A minibinder against an Aeromonas nuclease superfamily protein

The starting design was a helical minibinder of 88 residues, lying across the N-terminal stretch and neighbouring surface of a PD-(D/E)XK nuclease superfamily protein from Aeromonas. No binder here was made or tested; structures and binding effects alike were computed.

The target sequence: MYGLKAISAFVINHPIYGLTRIEPHQQQVSGSVDRKFPFFLQSAYKAPEPNVIILIEGQGHKKAAFEWLKTESAKCTTKNIKCFDLADFTLWI

The starting binder: MEHITKEDLKRLSPRDREFFMEVIMGMPKNADDPDEEANALRRLRRILVKRVKNVPDEEKEELVEAFRKLDPELADFVEEVFAELRAQ

Here is the predicted structure of the unmutated complex.
Amino acid sequence: MYGLKAISAFVINHPIYGLTRIEPHQQQVSGSVDRKFPFFLQSAYKAPEPNVIILIEGQGHKKAAFEWLKTESAKCTTKNIKCFDLADFTLWI
Amino acid sequence: MEHITKEDLKRLSPRDREFFMEVIMGMPKNADDPDEEANALRRLRRILVKRVKNVPDEEKEELVEAFRKLDPELADFVEEVFAELRAQ
Repeated sequence: MYGLKAISAFVINHPIYGLTRIEPHQQQVSGSVDRKFPFFLQSAYKAPEPNVIILIEGQGHKKAAFEWLKTESAKCTTKNIKCFDLADFTLWI
Repeated sequence: MEHITKEDLKRLSPRDREFFMEVIMGMPKNADDPDEEANALRRLRRILVKRVKNVPDEEKEELVEAFRKLDPELADFVEEVFAELRAQ
């Protein structure tokens, strides 16, 4: 075995936004992590970085749950929280 | 917490950035699960085999260095797979 690191989150230094925490979550079946979206939002709010991207990718997610997460993320006034899929993230970077 | 600079990512083409991120999404999520690494290596090999023909040779060095900055063991695995596929 190679002894790979486990990656639950990482940080980039964006030239416009500064330190940005990326929290990736991959769904293996449609909607498998949708029930955890409120937890992901709470984790993003508590993170020390001023910018957080909740990155959701995989088999697909229910549209209503994803829109809820986007809407609730946008309500935060103390930091910038965004919800992206991988394509959005790749273009944003 | 792992740190990746935007400069590291901007050296990569948009295609190679997508590849790099796909590899990151395939990494283990839980260090305490011994089966997680074996499963991750299988996922990562599938990603590498699928994508290797789309990475020009002149871009491979920058891509491997980005992986090395993230995890030297990952970079070693990536280099081994690239060499294996080049020989075939």

The binder's first residues ran along the target strand carrying Phe10 and Val11. Its second helix set Met21 against target Phe10, Leu86 and Phe89, while a loop and the later helices gathered around target Tyr2 to Ile7. A script made each candidate from the best design so far, which I'll call the template. Changes always refer to binder residues.

The first candidate, p.Met27Tyr with p.Glu80Met, was a weaker predicted binder than the template. Loop residue Met27 had rested on target Ile7, and Glu80, in the fifth helix, had hydrogen-bonded to target Tyr2. Methionine is a poor partner for such a bond, but the complex could not be modelled reliably, so the cause stayed open.

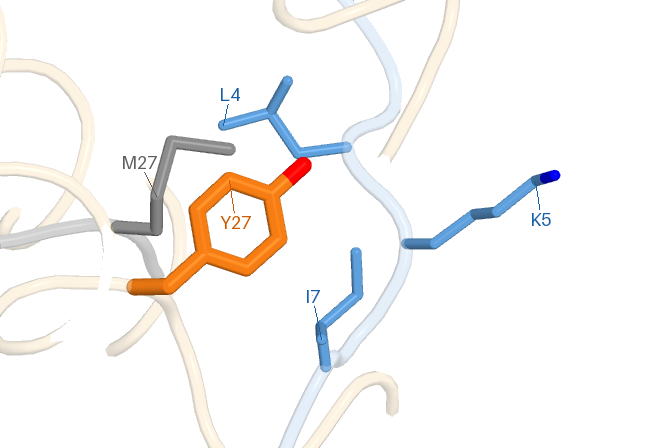
Position 27 with p.Met27Tyr near target Leu4, Lys5 and Ile7, with the old side chain gray, the new one orange and target residues blue. Here and below, any dashes link polar atoms that lie close in one sampled model; the discussion ignores those that don't recur across predictions.

After p.Met25Arg and p.Glu37Ala, the modelled interface was plausibly less stable, and its geometry uncertain. Met25, in the second helix, had touched target Pro24, Leu55 and Glu57. Glu37, in the third, had hydrogen-bonded to the backbone of target Tyr2, Gly3 and Leu4. Adding charge at one site or removing a polar anchor at the other could have been responsible.

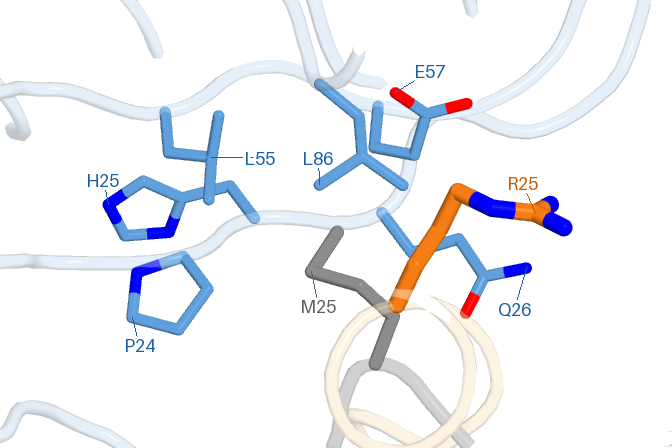
The p.Met25Arg change beside target Pro24, Leu55 and Glu57.

When p.Lys29Arg and p.Ala31Pro went in, predicted affinity fell, and no dependable placement emerged. Both original loop residues had only grazed the target near Ala6, so their contacts offered little explanation.

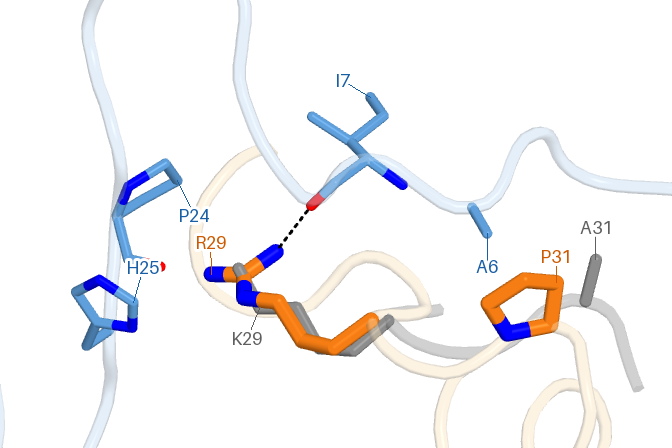
The p.Lys29Arg and p.Ala31Pro changes near target Ala6, Ile7, Pro24 and His25.

The candidate with p.Met25Gly and p.Pro28Met was also expected to bind more weakly, with its position unresolved. Glycine removed the side chain that had met target Pro24 and Leu55. Pro28 had lain against target Leu4 and Ala6, with a backbone hydrogen bond to Ile7, and replacing it may have loosened the loop.

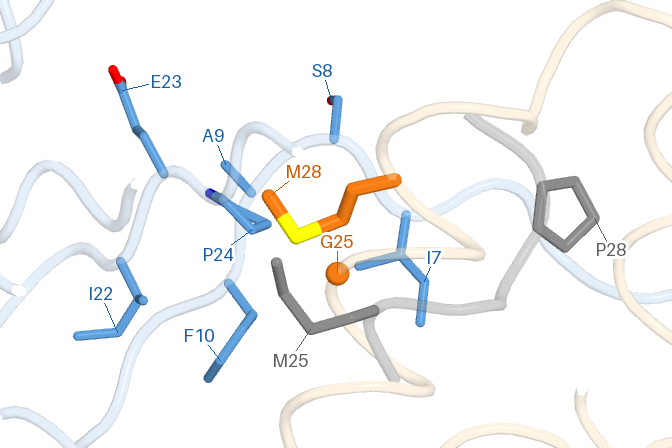
The p.Pro28Met and p.Met25Gly variant laid onto the template's pose, near target Ile7, Phe10 and Pro24.

With p.Ile4Met and p.Ile24Phe, the computed interface was plausibly less stable and could not be located with confidence. Both isoleucines, one in the N-terminal segment and one in the second helix, had touched target Phe10. Longer or bulkier replacements may have crowded that ring.

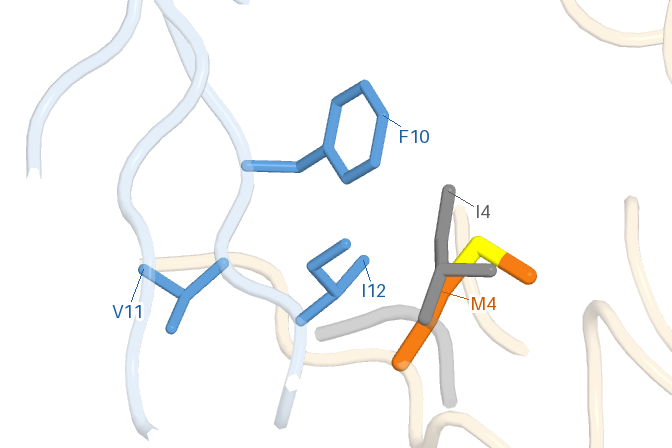
The p.Ile4Met change beside target Phe10, Val11 and Ile12.

When p.Lys6Trp went into the first helix, predicted affinity rose. Lysine had contacted target His14, Pro15 and Ile93. Tryptophan kept that packing and exchanged a hydrogen bond to the Ile93 backbone for one to His14. Its broad ring probably covered the patch better. Binder Arg17 also reached target Thr90 and Ile93, although the binder's first residues lost contact with target Val11. This candidate became the template.

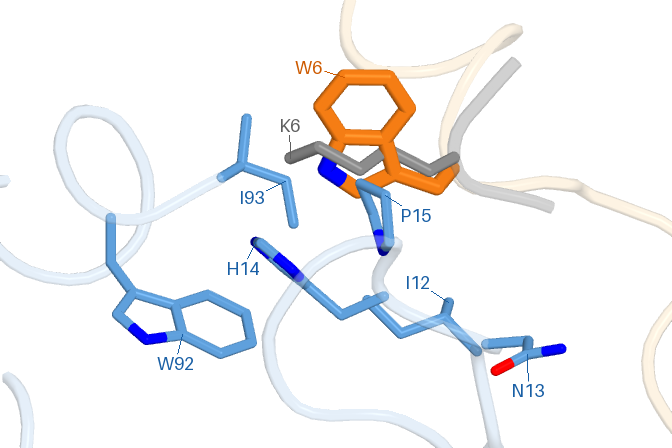
The p.Lys6Trp change beside target His14, Pro15 and Ile93.

The p.Pro28Phe candidate was a far weaker predicted binder, with no trustworthy arrangement on the target. In the template, proline lay against target Leu4 and Lys5 and made a backbone bond to Ile7. Both replacements tried here were larger and lacked its backbone constraint, suggesting that the loop needed a compact, rigid residue.

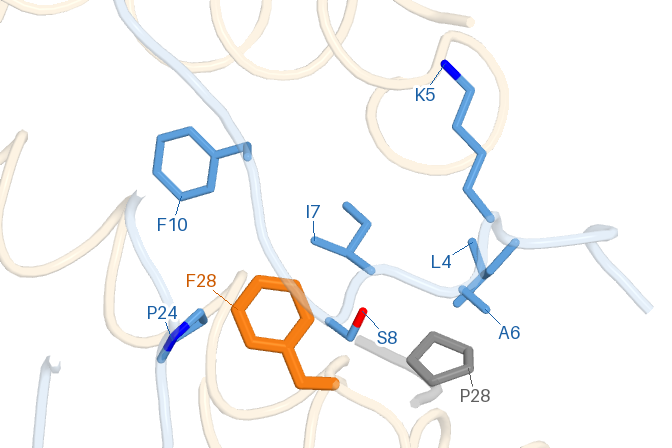
The p.Pro28Phe variant laid onto the template's pose, near target Leu4, Lys5 and Ile7.

After p.Glu2Pro and p.Ala31Pro, the modelled interface was plausibly more stable. Glu2 had by then no consistent partner, whereas Pro2 packed against target Ile7 and Phe10. Pro31 settled onto target Ala6, which alanine had merely brushed. Prolines can stiffen loops while supplying nonpolar surface, and both were carried forward. Pro31 had earlier fared poorly alongside Arg29, so its own contribution remained uncertain.

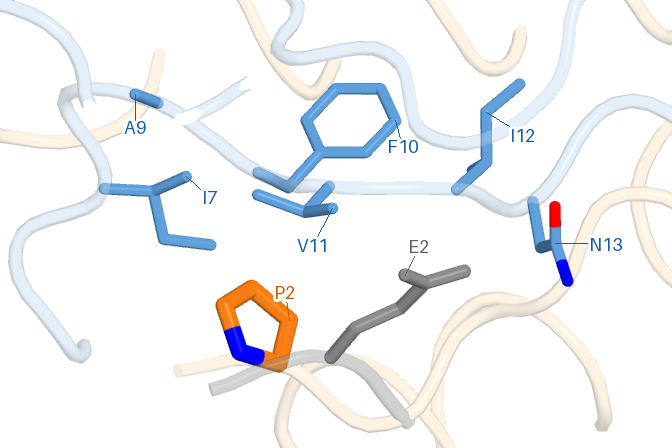
The p.Glu2Pro change near target Ile7, Phe10 and Val11.

With p.Glu22Leu and p.Glu80Asp, computed affinity fell. Leu22 gave the second helix a new contact with target Leu86, and Asp80 kept the hydrogen bond to target Tyr2, so the local contacts did not explain it. Elsewhere, backbone bonds formed to target Val11, but others to Lys5 and Ile7 disappeared.

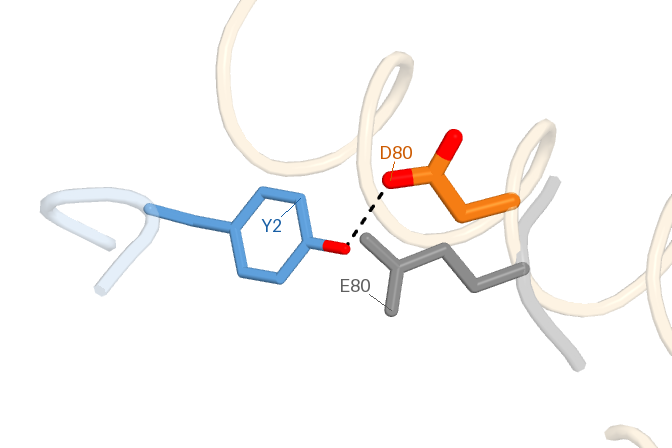
The p.Glu80Asp change beside target Tyr2.

The p.Glu80Lys candidate was predicted to be about equivalent to the template, which stayed in place. Glutamate had packed and hydrogen-bonded against target Tyr2, while lysine hardly reached it. That bond apparently contributed little.

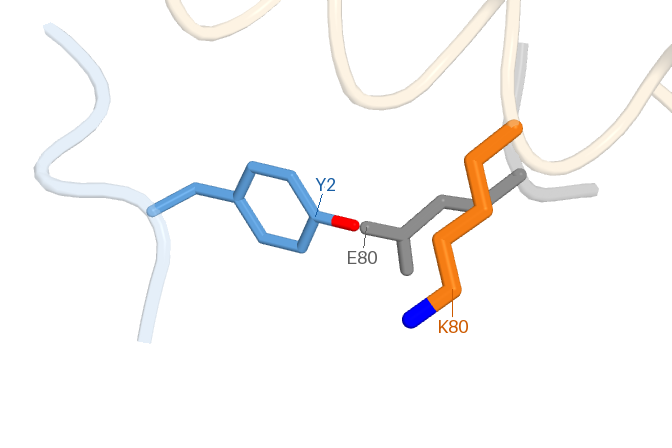
The p.Glu80Lys change beside target Tyr2.

After p.Lys10Gln and p.Lys29Phe, the predicted interface was plausibly less stable. Lys10, in the first helix, had hydrogen-bonded to the backbone of the target's terminal Ile93, which the shorter, neutral glutamine scarcely touched. Phe29 gained packing on target Leu4, Lys5 and Ala6 but gave up a bond to the Ile7 backbone. The lost polar contacts may have outweighed the added surface.

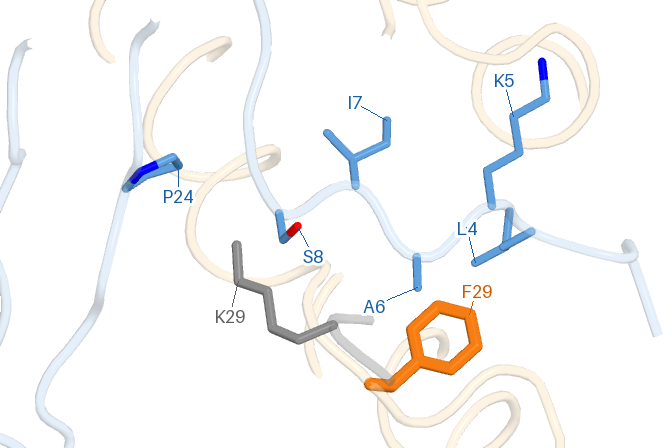
The p.Lys29Phe change near target Leu4, Lys5, Ala6 and Ile7.

When p.Met25Leu and p.Glu80Asp went in, predicted affinity rose, and both joined the template. Leucine kept methionine's contacts with target Pro24 and Glu57, exchanging Leu55 for His25 and Gln26. Asp80 again held target Tyr2, and the binder's first residues regained target Val11. Since position 80 had seemed tolerant, leucine's branched, nonpolar shape was the likelier contributor, though it was never tried alone.

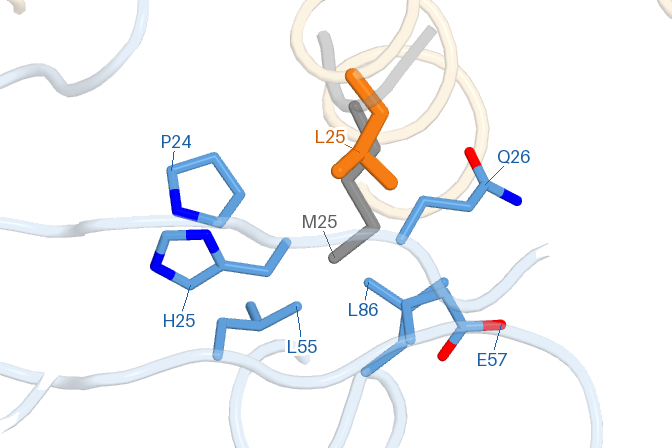
The p.Met25Leu change beside target Pro24, His25, Gln26, Leu55 and Glu57.

The candidate with p.Pro14Leu and p.Asp71Tyr was expected to be a far weaker binder, and the modelling found no convincing fit. Pro14, in the second helix, had touched target Thr90. Loop residue Asp71 had hydrogen-bonded to the backbone of target Lys5, where a small carboxylate suits a backbone amide. Either bulkier replacement might have disrupted the seating.

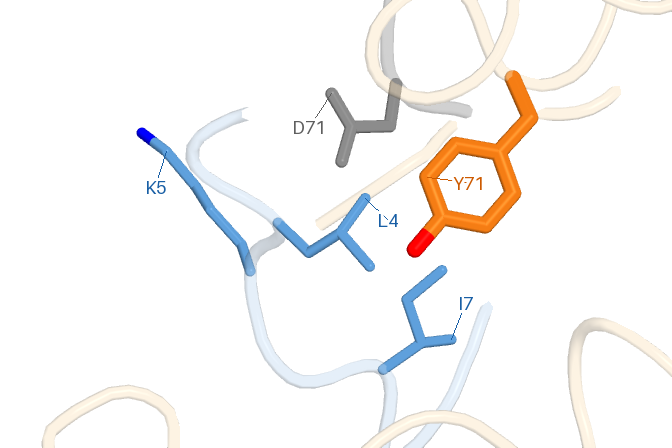
The p.Asp71Tyr change near target Leu4, Lys5 and Ile7.

After p.Ile4Val and p.Glu73Asp, the computed interface was plausibly more stable, and both were kept. Val4 preserved the packing on target Phe10 and the backbone bond to Val11, fitting for a residue that favors extended strands. In the fifth helix, Asp73 still touched target Tyr2 but no longer packed on Gly3. Binder Trp6 traded target Ile93 for Ile12. These small shifts did not clearly explain the gain.

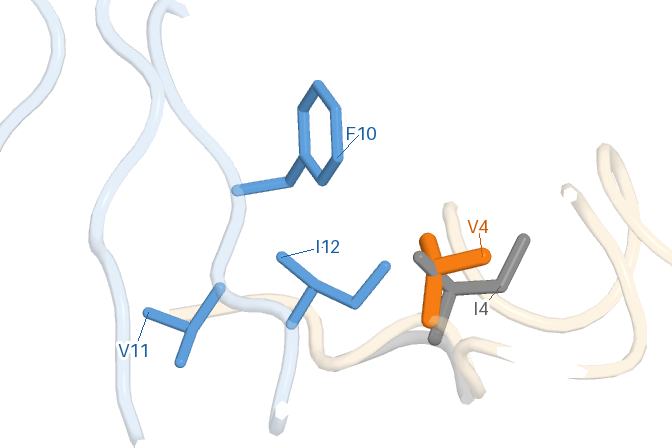
The p.Ile4Val change beside target Phe10, Val11 and Ile12.

With p.Lys10Arg and p.Glu37Gln, predicted affinity rose, and the pair entered the template. Arginine kept lysine's positive charge, packing and hydrogen bond at target Ile93. Glutamine kept the backbone bond to target Leu4 but lost those to Tyr2 and Gly3. Binder Ile24 moved from target Phe10 to Ile7, and binder Met27 gained target Leu4. Repacking may have helped, but neither change could be credited separately.

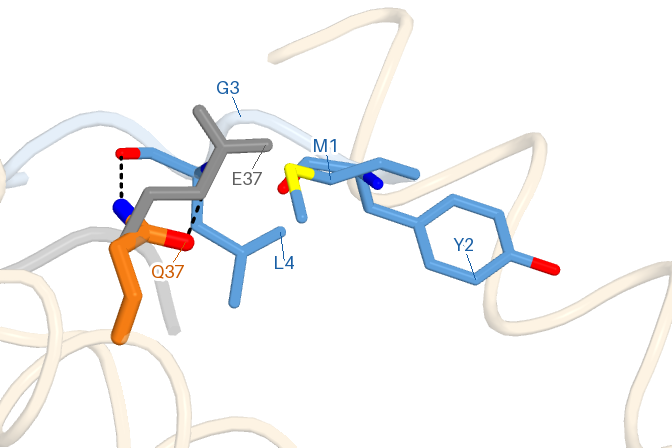
The p.Glu37Gln change beside target Met1, Tyr2, Gly3 and Leu4.

The candidate with p.His3Glu and p.Ile24Val was a roughly equivalent predicted binder and was not adopted. Glu3 touched target Val11 as histidine had, while Val24 met target Pro24 instead of Ile7. One nonpolar contact seemed simply to replace another.

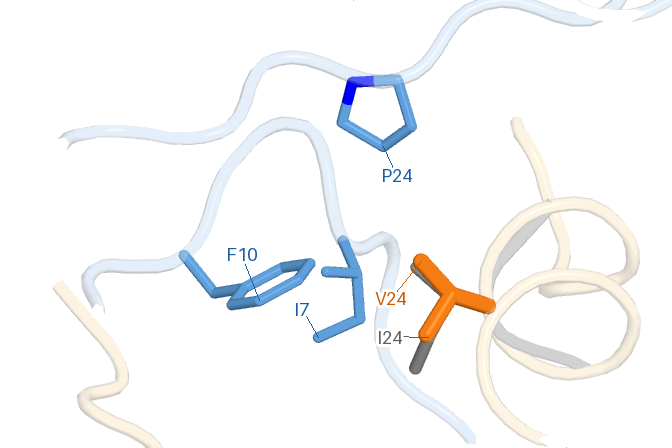
The p.Ile24Val change near target Ile7, Phe10 and Pro24.

The best design overall was therefore the template completed by p.Lys10Arg and p.Glu37Gln. It also carried p.Glu2Pro, p.Ile4Val, p.Lys6Trp, p.Met25Leu, p.Ala31Pro, p.Glu73Asp and p.Glu80Asp. It was predicted to bind far better than the start, with a confidently modelled interface.

Its sequence: MPHVTWEDLRRLSPRDREFFMEVILGMPKNPDDPDEQANALRRLRRILVKRVKNVPDEEKEELVEAFRKLDPDLADFVEDVFAELRAQ

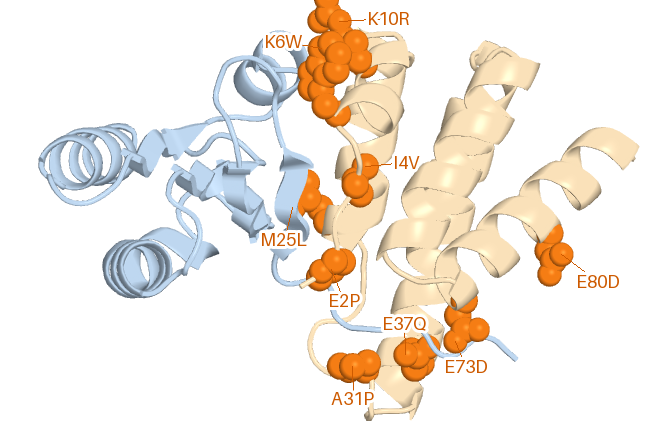
The whole final complex, with the target pale blue, the binder pale orange and side chains differing from the start as orange spheres.

So what did this target want? The predictions favored compact binder residues at 2 and 4, pairing through their backbones with target Val11, and tryptophan at 6 over target His14 and Pro15. They favored a long, positive side chain at 10 for target Ile93. The favored design centred on nonpolar packing, with binder Met21 against target Phe10, Leu86 and Phe89, and binder Leu25 against target Pro24. Around the target's N-terminal stretch, it used Pro28 and Pro31 for packing, and Gln37 and Asp71 to hydrogen-bond to the backbone. Position 80 appeared forgiving.

The clearest thing to avoid was bulk in place of binder Pro28. The predictions also disfavored arginine or glycine at 25, and larger residues at 4, 14, 24, 27, 29 and 71, though all of those warnings came from paired changes.